# Tuning a minibinder against a Knr4/Smi1-like protein

One leucine on this target offers a binder its backbone, hydrogen bonding with a strand of our starting design amid hydrophobic helix surfaces and an acidic loop. The target is a Knr4/Smi1-like domain-containing protein from Burkholderiales, and the design is an 89-residue minibinder. All structures here are models, and the effects on binding are computed estimates that no experiment has tested.

Target sequence: MLFGHKEDFAIEAMVEPDLIPPSSVWGRTRIWCEGTPLGDYSKEHCGLPSEHLEELYRDLPTLWHKGFEGMSDADIFRYLDASLYGYRDGGEIDDDRNLMQSVQDGPKLGSFIFLTNWEEMFDREGKAFILCPDGKMVRIIVQSLDQLTYRSLTTSVVAVQMACESFSSWLKEESVRLSTNNRAPTHT

Starting binder: MSRRLTREEREEIRRALIKFVRENLEELKRNPDYRLKINGYDVALNFMRYEGEEFIIAILEVGDRLYYQIFKIEDGKAKVLSFGRVRKR

Backbone model:
Amino acid sequence: MLFGHKEDFAIEAMVEPDLIPPSSVWGRTRIWCEGTPLGDYSKEHCGLPSEHLEELYRDLPTLWHKGFEGMSDADIFRYLDASLYGYRDGGEIDDDRNLMQSVQDGPKLGSFIFLTNWEEMFDREGKAFILCPDGKMVRIIVQSLDQLTYRSLTTSVVAVQMACESFSSWLKEESVRLSTNNRAPTHT
Amino acid sequence: MSRRLTREEREEIRRALIKFVRENLEELKRNPDYRLKINGYDVALNFMRYEGEEFIIAILEVGDRLYYQIFKIEDGKAKVLSFGRVRKR
């Protein structure tokens, strides 16, 4: 299933074909933005990040920090990467904060995390963050796998929210289908 | 120079901690000074409350550094919040 448009923003997902009801919903997910695939679309790295996508749907129009004003996307990435993960330009740095300050900063800055640490299928991607400076335009900042360069991908709040909504509706239908037999062959 | 985790070691430990914390969340809340061994490293898991929110903090010592990973507990689930490395004081 593809929710949205690969050249803009899309969620690609499938349920694993061998599930026998009653079952929880298991499947694969991959994100697309500007024709760029994000995530590992294989059965070895299954996941359906419904909670993260629901949070994204809800919070995206306000996903900005005034402290980013006047910063380039690369500078915003470097700030978030250092503050949340202790990295700068692919190198691990020592964190000069005490541990309690890291705990305090996490809720403020962690809302910008995109894909990273969501599910196993995103574990082998470059780090990414998501921003919405104006309630309409969305920027996704993706680090290269060698951690030396950054790429900004652009979409819209509408494109992301429509994809998330369609994915959520599809997942609800699949959850119902997999929770019980489809009106057992002898009963309806 | 002190021993440091390789990138691969750190990723393996990070993923193992995510799995363990999610599977054992209630035990970690009851035992706020929990200890385990992951890939040969001694890891301390500390449950704490701060400003009305709940956290699990994983710490391991390698050489002269402490590596940490912070989870926030929301709605009975652990979410990865941050991780990093500090000099041992």
């Amino acid at each position: 299933m593809l929710f949205g448009h690969k050249e803009d923003f899309a969620i690609e997902a499938m349920v694993e074909p061998d599930l026998i009801p009653p079952s929880s919903v298991w499947g694969r997910t991959r994100i697309w933005c500007e024709g760029t695939p994000l995530g590992d679309y294989s059965k070895e790295h299954c996941g359906l990040p419904s909670e993260h996508l629901e949070e994204l749907y809800r919070d995206l129009p306000t996903l900005w920090h005034k402290g980013f004003e006047g910063m380039s996307d690369a500078d915003i990435f470097r700030y978030l990467d250092a503050s949340l993960y202790g990295y700068r330009d692919g190198g691990e740095i020592d964190d000069d904060r005490n541990l309690m300050q890291s705990v305090q900063d996490g809720p403020k800055l962690g809302s910008f995390i995109f894909l990273t640490n969501w599910e196993e299928m995103f574990d082998r991607e470059g780090k990414a963050f998501i921003l919405c400076p104006d309630g309409k335009m969305v920027r996704i900042i993706v680090q290269s796998l060698d951690q030396l360069t950054y790429r900004s991908l652009t979409t819209s709040v509408v494109a992301v929210q429509m994809a998330c909504e369609s994915f959520s509706s599809w997942l609800k239908e699949e959850s119902v289908r997999l929770s019980t037999n489809n009106r057992a062959p002898t009963h309806t | 120079m002190s021993r440091r985790l390789t990138r691969e070691e750190r990723e393996e430990i990070r993923r193992a901690l995510i799995k363990f914390v999610r599977e054992n969340l209630e035990e970690l809340k009851r035992n706020p000074d929990y200890r385990l061994k992951i890939n040969g490293y001694d890891v301390a898991l500390n449950f704490m409350r701060y400003e009305g929110e709940e956290f699990i903090i994983a710490i391991l010592e390698v050489g002269d550094r402490l590596y940490y990973q912070i989870f926030k507990i929301e709605d009975g689930k652990a979410k990865v919040l941050s991780f990093g490395r500090v000099r041992k004081r």

Each variant changes the binder and is compared with the reference, the best design so far.

## 1. What does R85K do in the fifth strand?

Prediction: Computed binding goes down. R85 forms salt bridges with the target's E92 and D94 and a backbone hydrogen bond with its D95. Lysine keeps the charge but has a shorter reach. The variant has no reliable bound model, so the cause is uncertain, and the starting design stays.

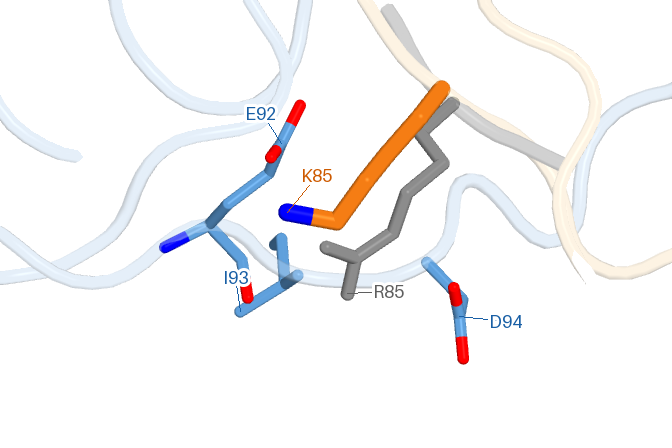
R85K overlaid on the earlier pose near target E92, I93 and D94, with the old side chain gray, the new one orange and target residues blue. Each close-up shows one of several predicted models, with close polar atoms joined by dashes; the text counts only contacts that most of the models share.

## 2. How do R10W, I70Y and K77R fare together?

Prediction: The variant comes out behind and is dropped. In the reference, helix residue R10 pairs with target E92, while in the strands I70 rests against target S102 and V103, and K77 pairs with target E51. Lost charge at 10 or crowding at 70 could be responsible, but the variant's placement is uncertain and no change is isolated.

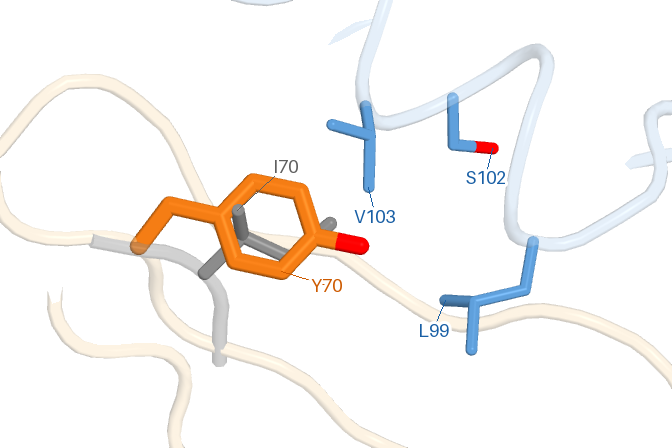
I70Y beside target L99, S102 and V103.

## 3. What about Y68F, K79R and V80I in the last strands?

Prediction: Together they are predicted to weaken binding and are discarded. Phenylalanine lacks the hydroxyl that lets Y68 hydrogen bond with target D95 and S102. The other changes enlarge K79, which pairs with target E55, and V80, which touches target N117. The hydroxyl is a plausible suspect, though no dependable complex emerges and the effects cannot be separated.

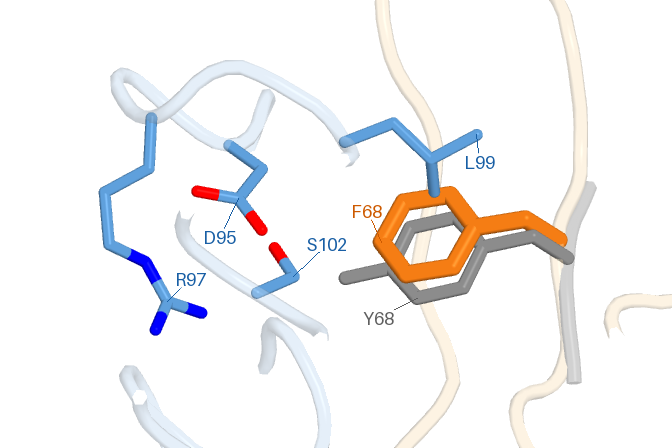
Y68F among target D95, R97, L99 and S102.

## 4. What happens with I57A in the third strand?

Prediction: This change is expected to diminish binding, so I57 stays. Isoleucine lies against the target's L99. Alanine probably leaves a gap in that hydrophobic contact, although the variant cannot be positioned well enough to show it.

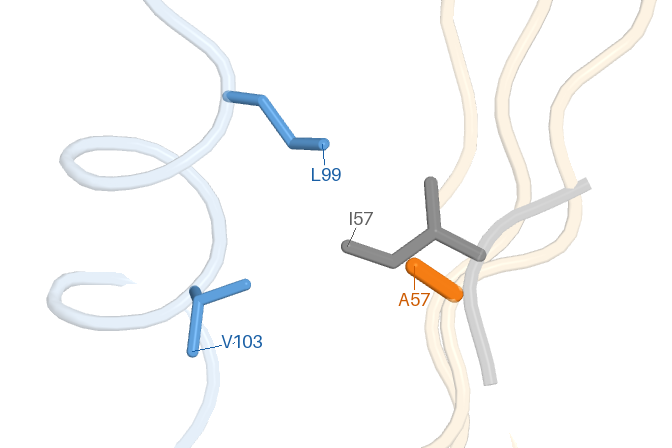
I57A near target L99 and V103.

## 5. Where do R65Y, L81F and G84N take the design?

Prediction: Computed binding goes up, and this variant becomes the reference. In the fourth strand, Y65 gives up arginine's salt bridge and only grazes target D94. In the fifth, F81 extends leucine's contact with target G106 and P107 to G110. Where glycine merely brushed target Y85, N84 hydrogen bonds with the backbone of target A82 and S83 and lies against D95.

Elsewhere, binder R10 gains contacts with target Y85 and Y87, and K72 reaches target P107. Binder E74 eases away from the like-charged target E55, while F83 loses touch with target Y85. Asparagine's new bonds look useful, but the credit belongs to the group.

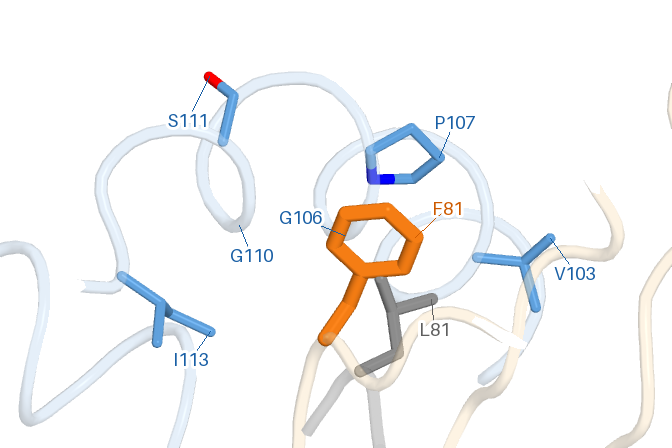
L81F near target G106, P107 and G110.

## 6. How does R14K play out in the first helix?

Prediction: The variant falls far behind and is set aside. R14 hydrogen bonds with target N117, and the lysine version yields no trustworthy pose. Since both are positive, arginine's reach and broad hydrogen-bonding tip may matter more here than charge.

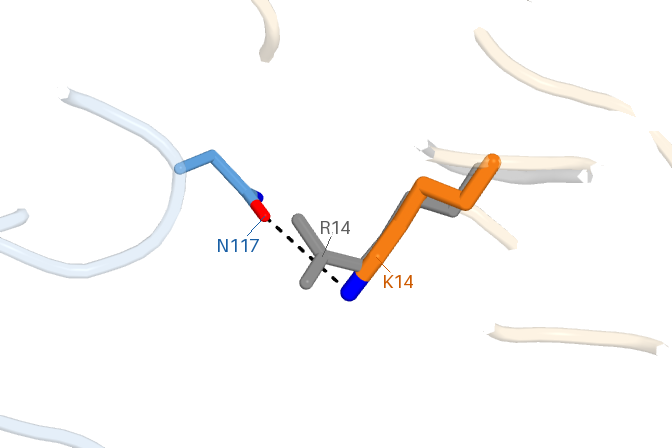
R14K beside target N117.

## 7. What does R85K do in the current reference?

Prediction: Computed binding holds about level, and R85 is retained. K85 keeps the salt bridges to target E92 and D94, trading the backbone bond with D95 for a hydrogen bond to the backbone of target I93. Among other shifts, binder R4 pairs with target D94, while M48 and Y50 lose target M100 and F55 loses target V103. Given the first variant's decline, tolerance for lysine seems to depend on the surrounding design.

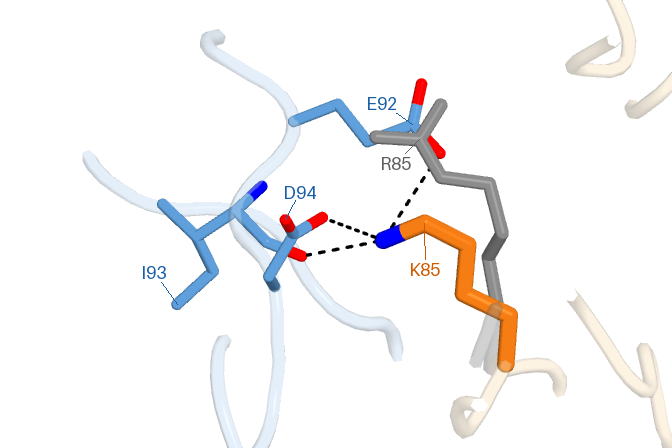
R85K near target E92, I93 and D94.

## 8. What follows from K77A in the fifth strand?

Prediction: Modeled binding is essentially unchanged, and the reference stands. K77's salt bridge with target E51 disappears, and alanine makes no lasting contact. That pair probably adds little, as is common for salt bridges exposed to water.

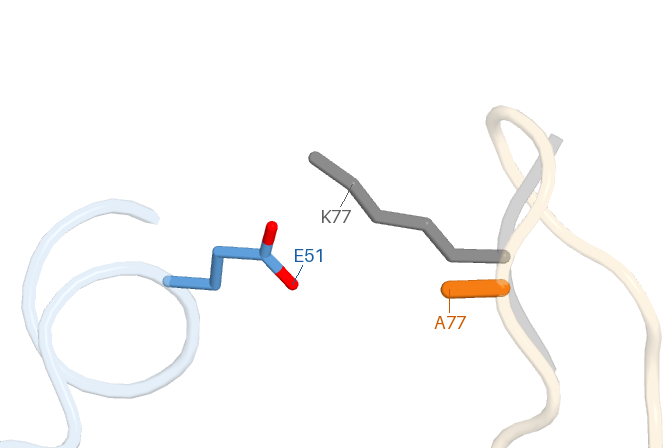
K77A near target E51.

## 9. How does F55Q fare in the third strand?

Prediction: Glutamine is predicted to weaken binding, so F55 remains. Its ring covers the target's V103 and P107, nonpolar residues that offer little to an amide. That mismatch is a likely explanation, though the variant has no clear placement.

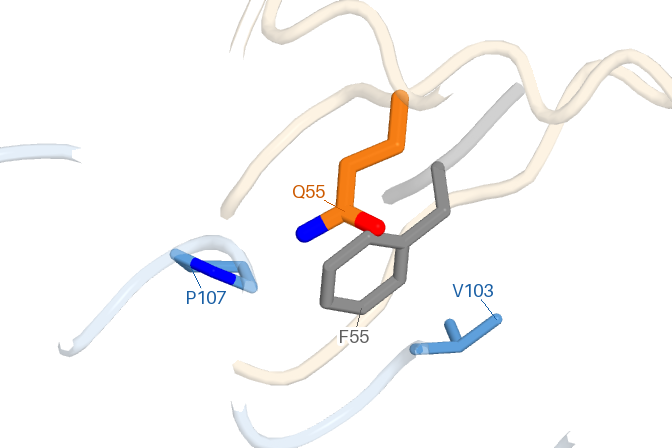
F55Q beside target V103 and P107.

## 10. What is the effect of R7L in the first helix?

Prediction: Computed binding drops, and the change is discarded. R7 lies against target Y87 and hydrogen bonds with target Q147 and the backbone of G90. Leucine still touches Y87 and adds E92, but its side chain cannot hydrogen bond. Binder E74 also nears target E55 again. Packing alone apparently cannot replace arginine's polar contacts.

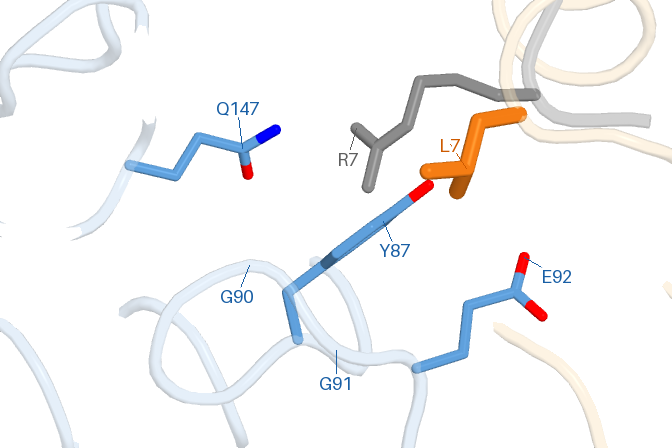
R7L among target Y87, G90, E92 and Q147.

## 11. What does V86I do in the fifth strand?

Prediction: It is predicted to boost binding and joins the reference. Valine sits against target D95, whereas the slightly larger isoleucine only skims target D95, R97 and L99. These faint contacts do not explain the gain.

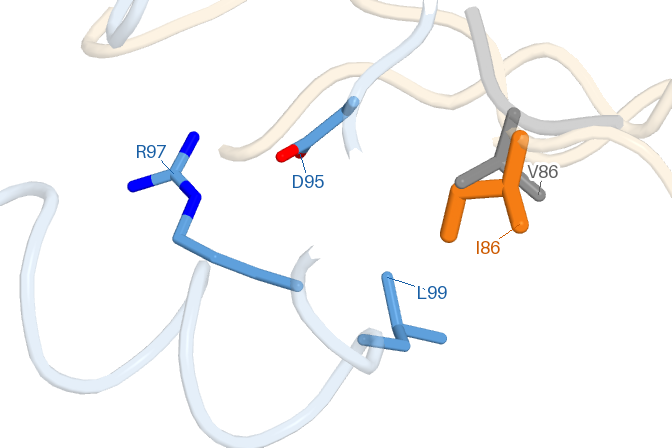
V86I near target D95, R97 and L99.

## 12. How does R15Y fare in the first helix?

Prediction: The variant comes out roughly even, and R15 stays. Arginine's salt bridge with target D123 gives way to a tyrosine that rests against D123 and hydrogen bonds with its backbone. The two arrangements appear to be a fair exchange.

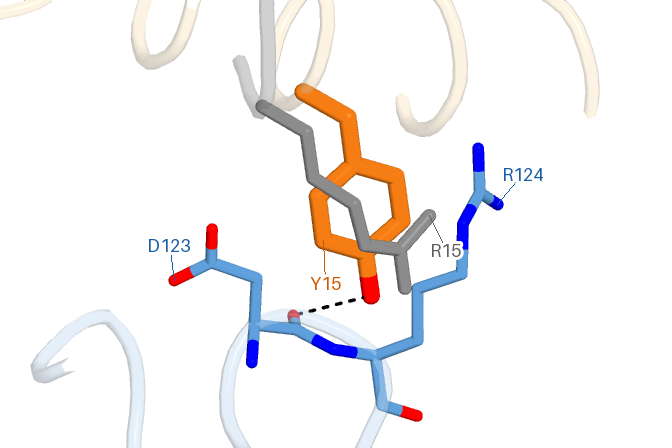
R15Y beside target D123 and R124.

## 13. What happens with S82I in the fifth strand?

Prediction: Isoleucine is predicted to strengthen binding and is carried forward. Serine touches target L84, while isoleucine also reaches target S102 and G106, plausibly filling spare room with nonpolar surface. Binder N84 gains a hydrogen bond with target D95, and Y50 picks up target V103 as I57 loses it.

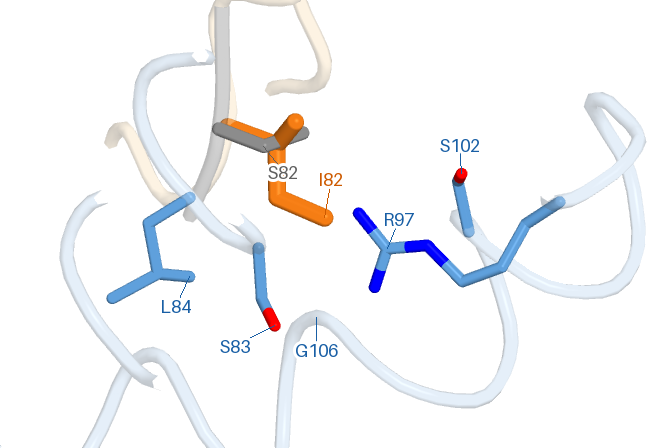
S82I among target L84, S102 and G106.

## 14. What comes of L5A in the loop before the first helix?

Prediction: Computed binding goes down sharply, so L5 is kept. Leucine and alanine both just brush target E92, and binder R4 even gains a salt bridge with it. The contacts do not explain the drop. Leucine may help hold the binder's own helix in place.

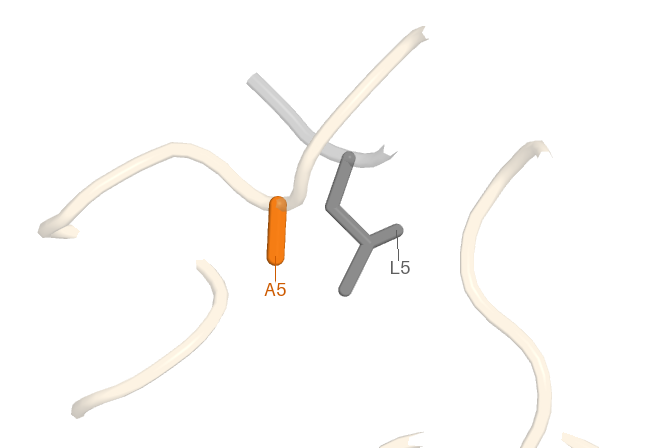
L5A, with no target residue close enough to draw.

## 15. What does F81L do in the fifth strand?

Prediction: Restoring leucine comes out ahead and sets a new reference. L81 keeps target G106 and P107 but gives up the ring's contact with G110, so extra coverage need not mean better fit. This suggests that R65Y, G84N or both drove the gain in variant 5, though the surroundings have since changed.

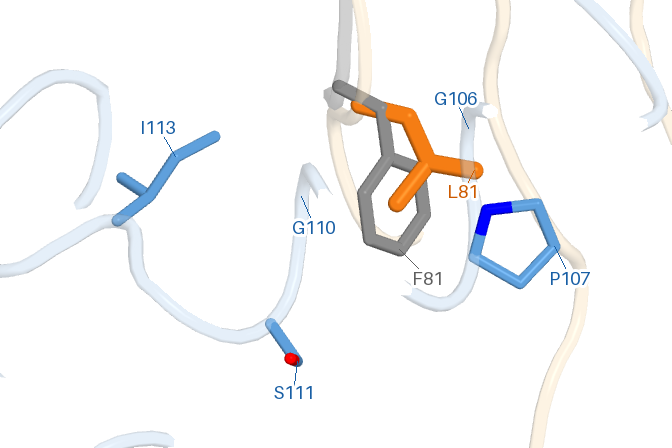
F81L near target G106, P107 and G110.

## What this target wants

The best design carries R65Y, S82I, G84N and V86I. It comes out far ahead of the start in the prediction, with a confidently modeled interface.

Final binder: MSRRLTREEREEIRRALIKFVRENLEELKRNPDYRLKINGYDVALNFMRYEGEEFIIAILEVGDYLYYQIFKIEDGKAKVLIFNRIRKR

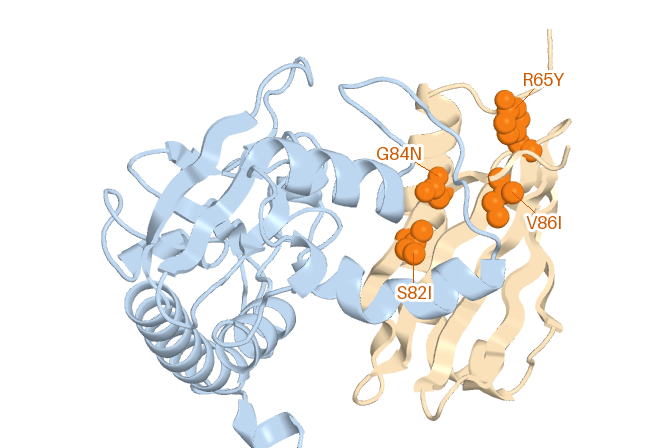
The final complex, with the target pale blue, the binder pale orange and side chains that differ from the start as orange spheres.

The predictions favor a strand that bonds to the target's backbone, with binder F83 meeting target L84 and R85 meeting target D95. Around it, they favor hydrophobic side chains at binder positions 55, 57, 81 and 82, covering target L84 and the stretch from L99 to P107. Leucine is preferred over phenylalanine at 81, and isoleucine over serine at 82. Isoleucine also leads at 86, where it finally rests against target N98.

For polar contacts, the models favor binder R7 near target Y87 and G90, R14 at target N117, and a positive side chain at 85 facing target E92 and D94. Binder R10, Y68 and N84 also make polar contacts, though none is tested alone. The salt bridges at 15 and 77 appear negotiable.

The predictions argue against trimming binder L5 or I57 to alanine, making F55 polar, or putting leucine at 7 or lysine at 14.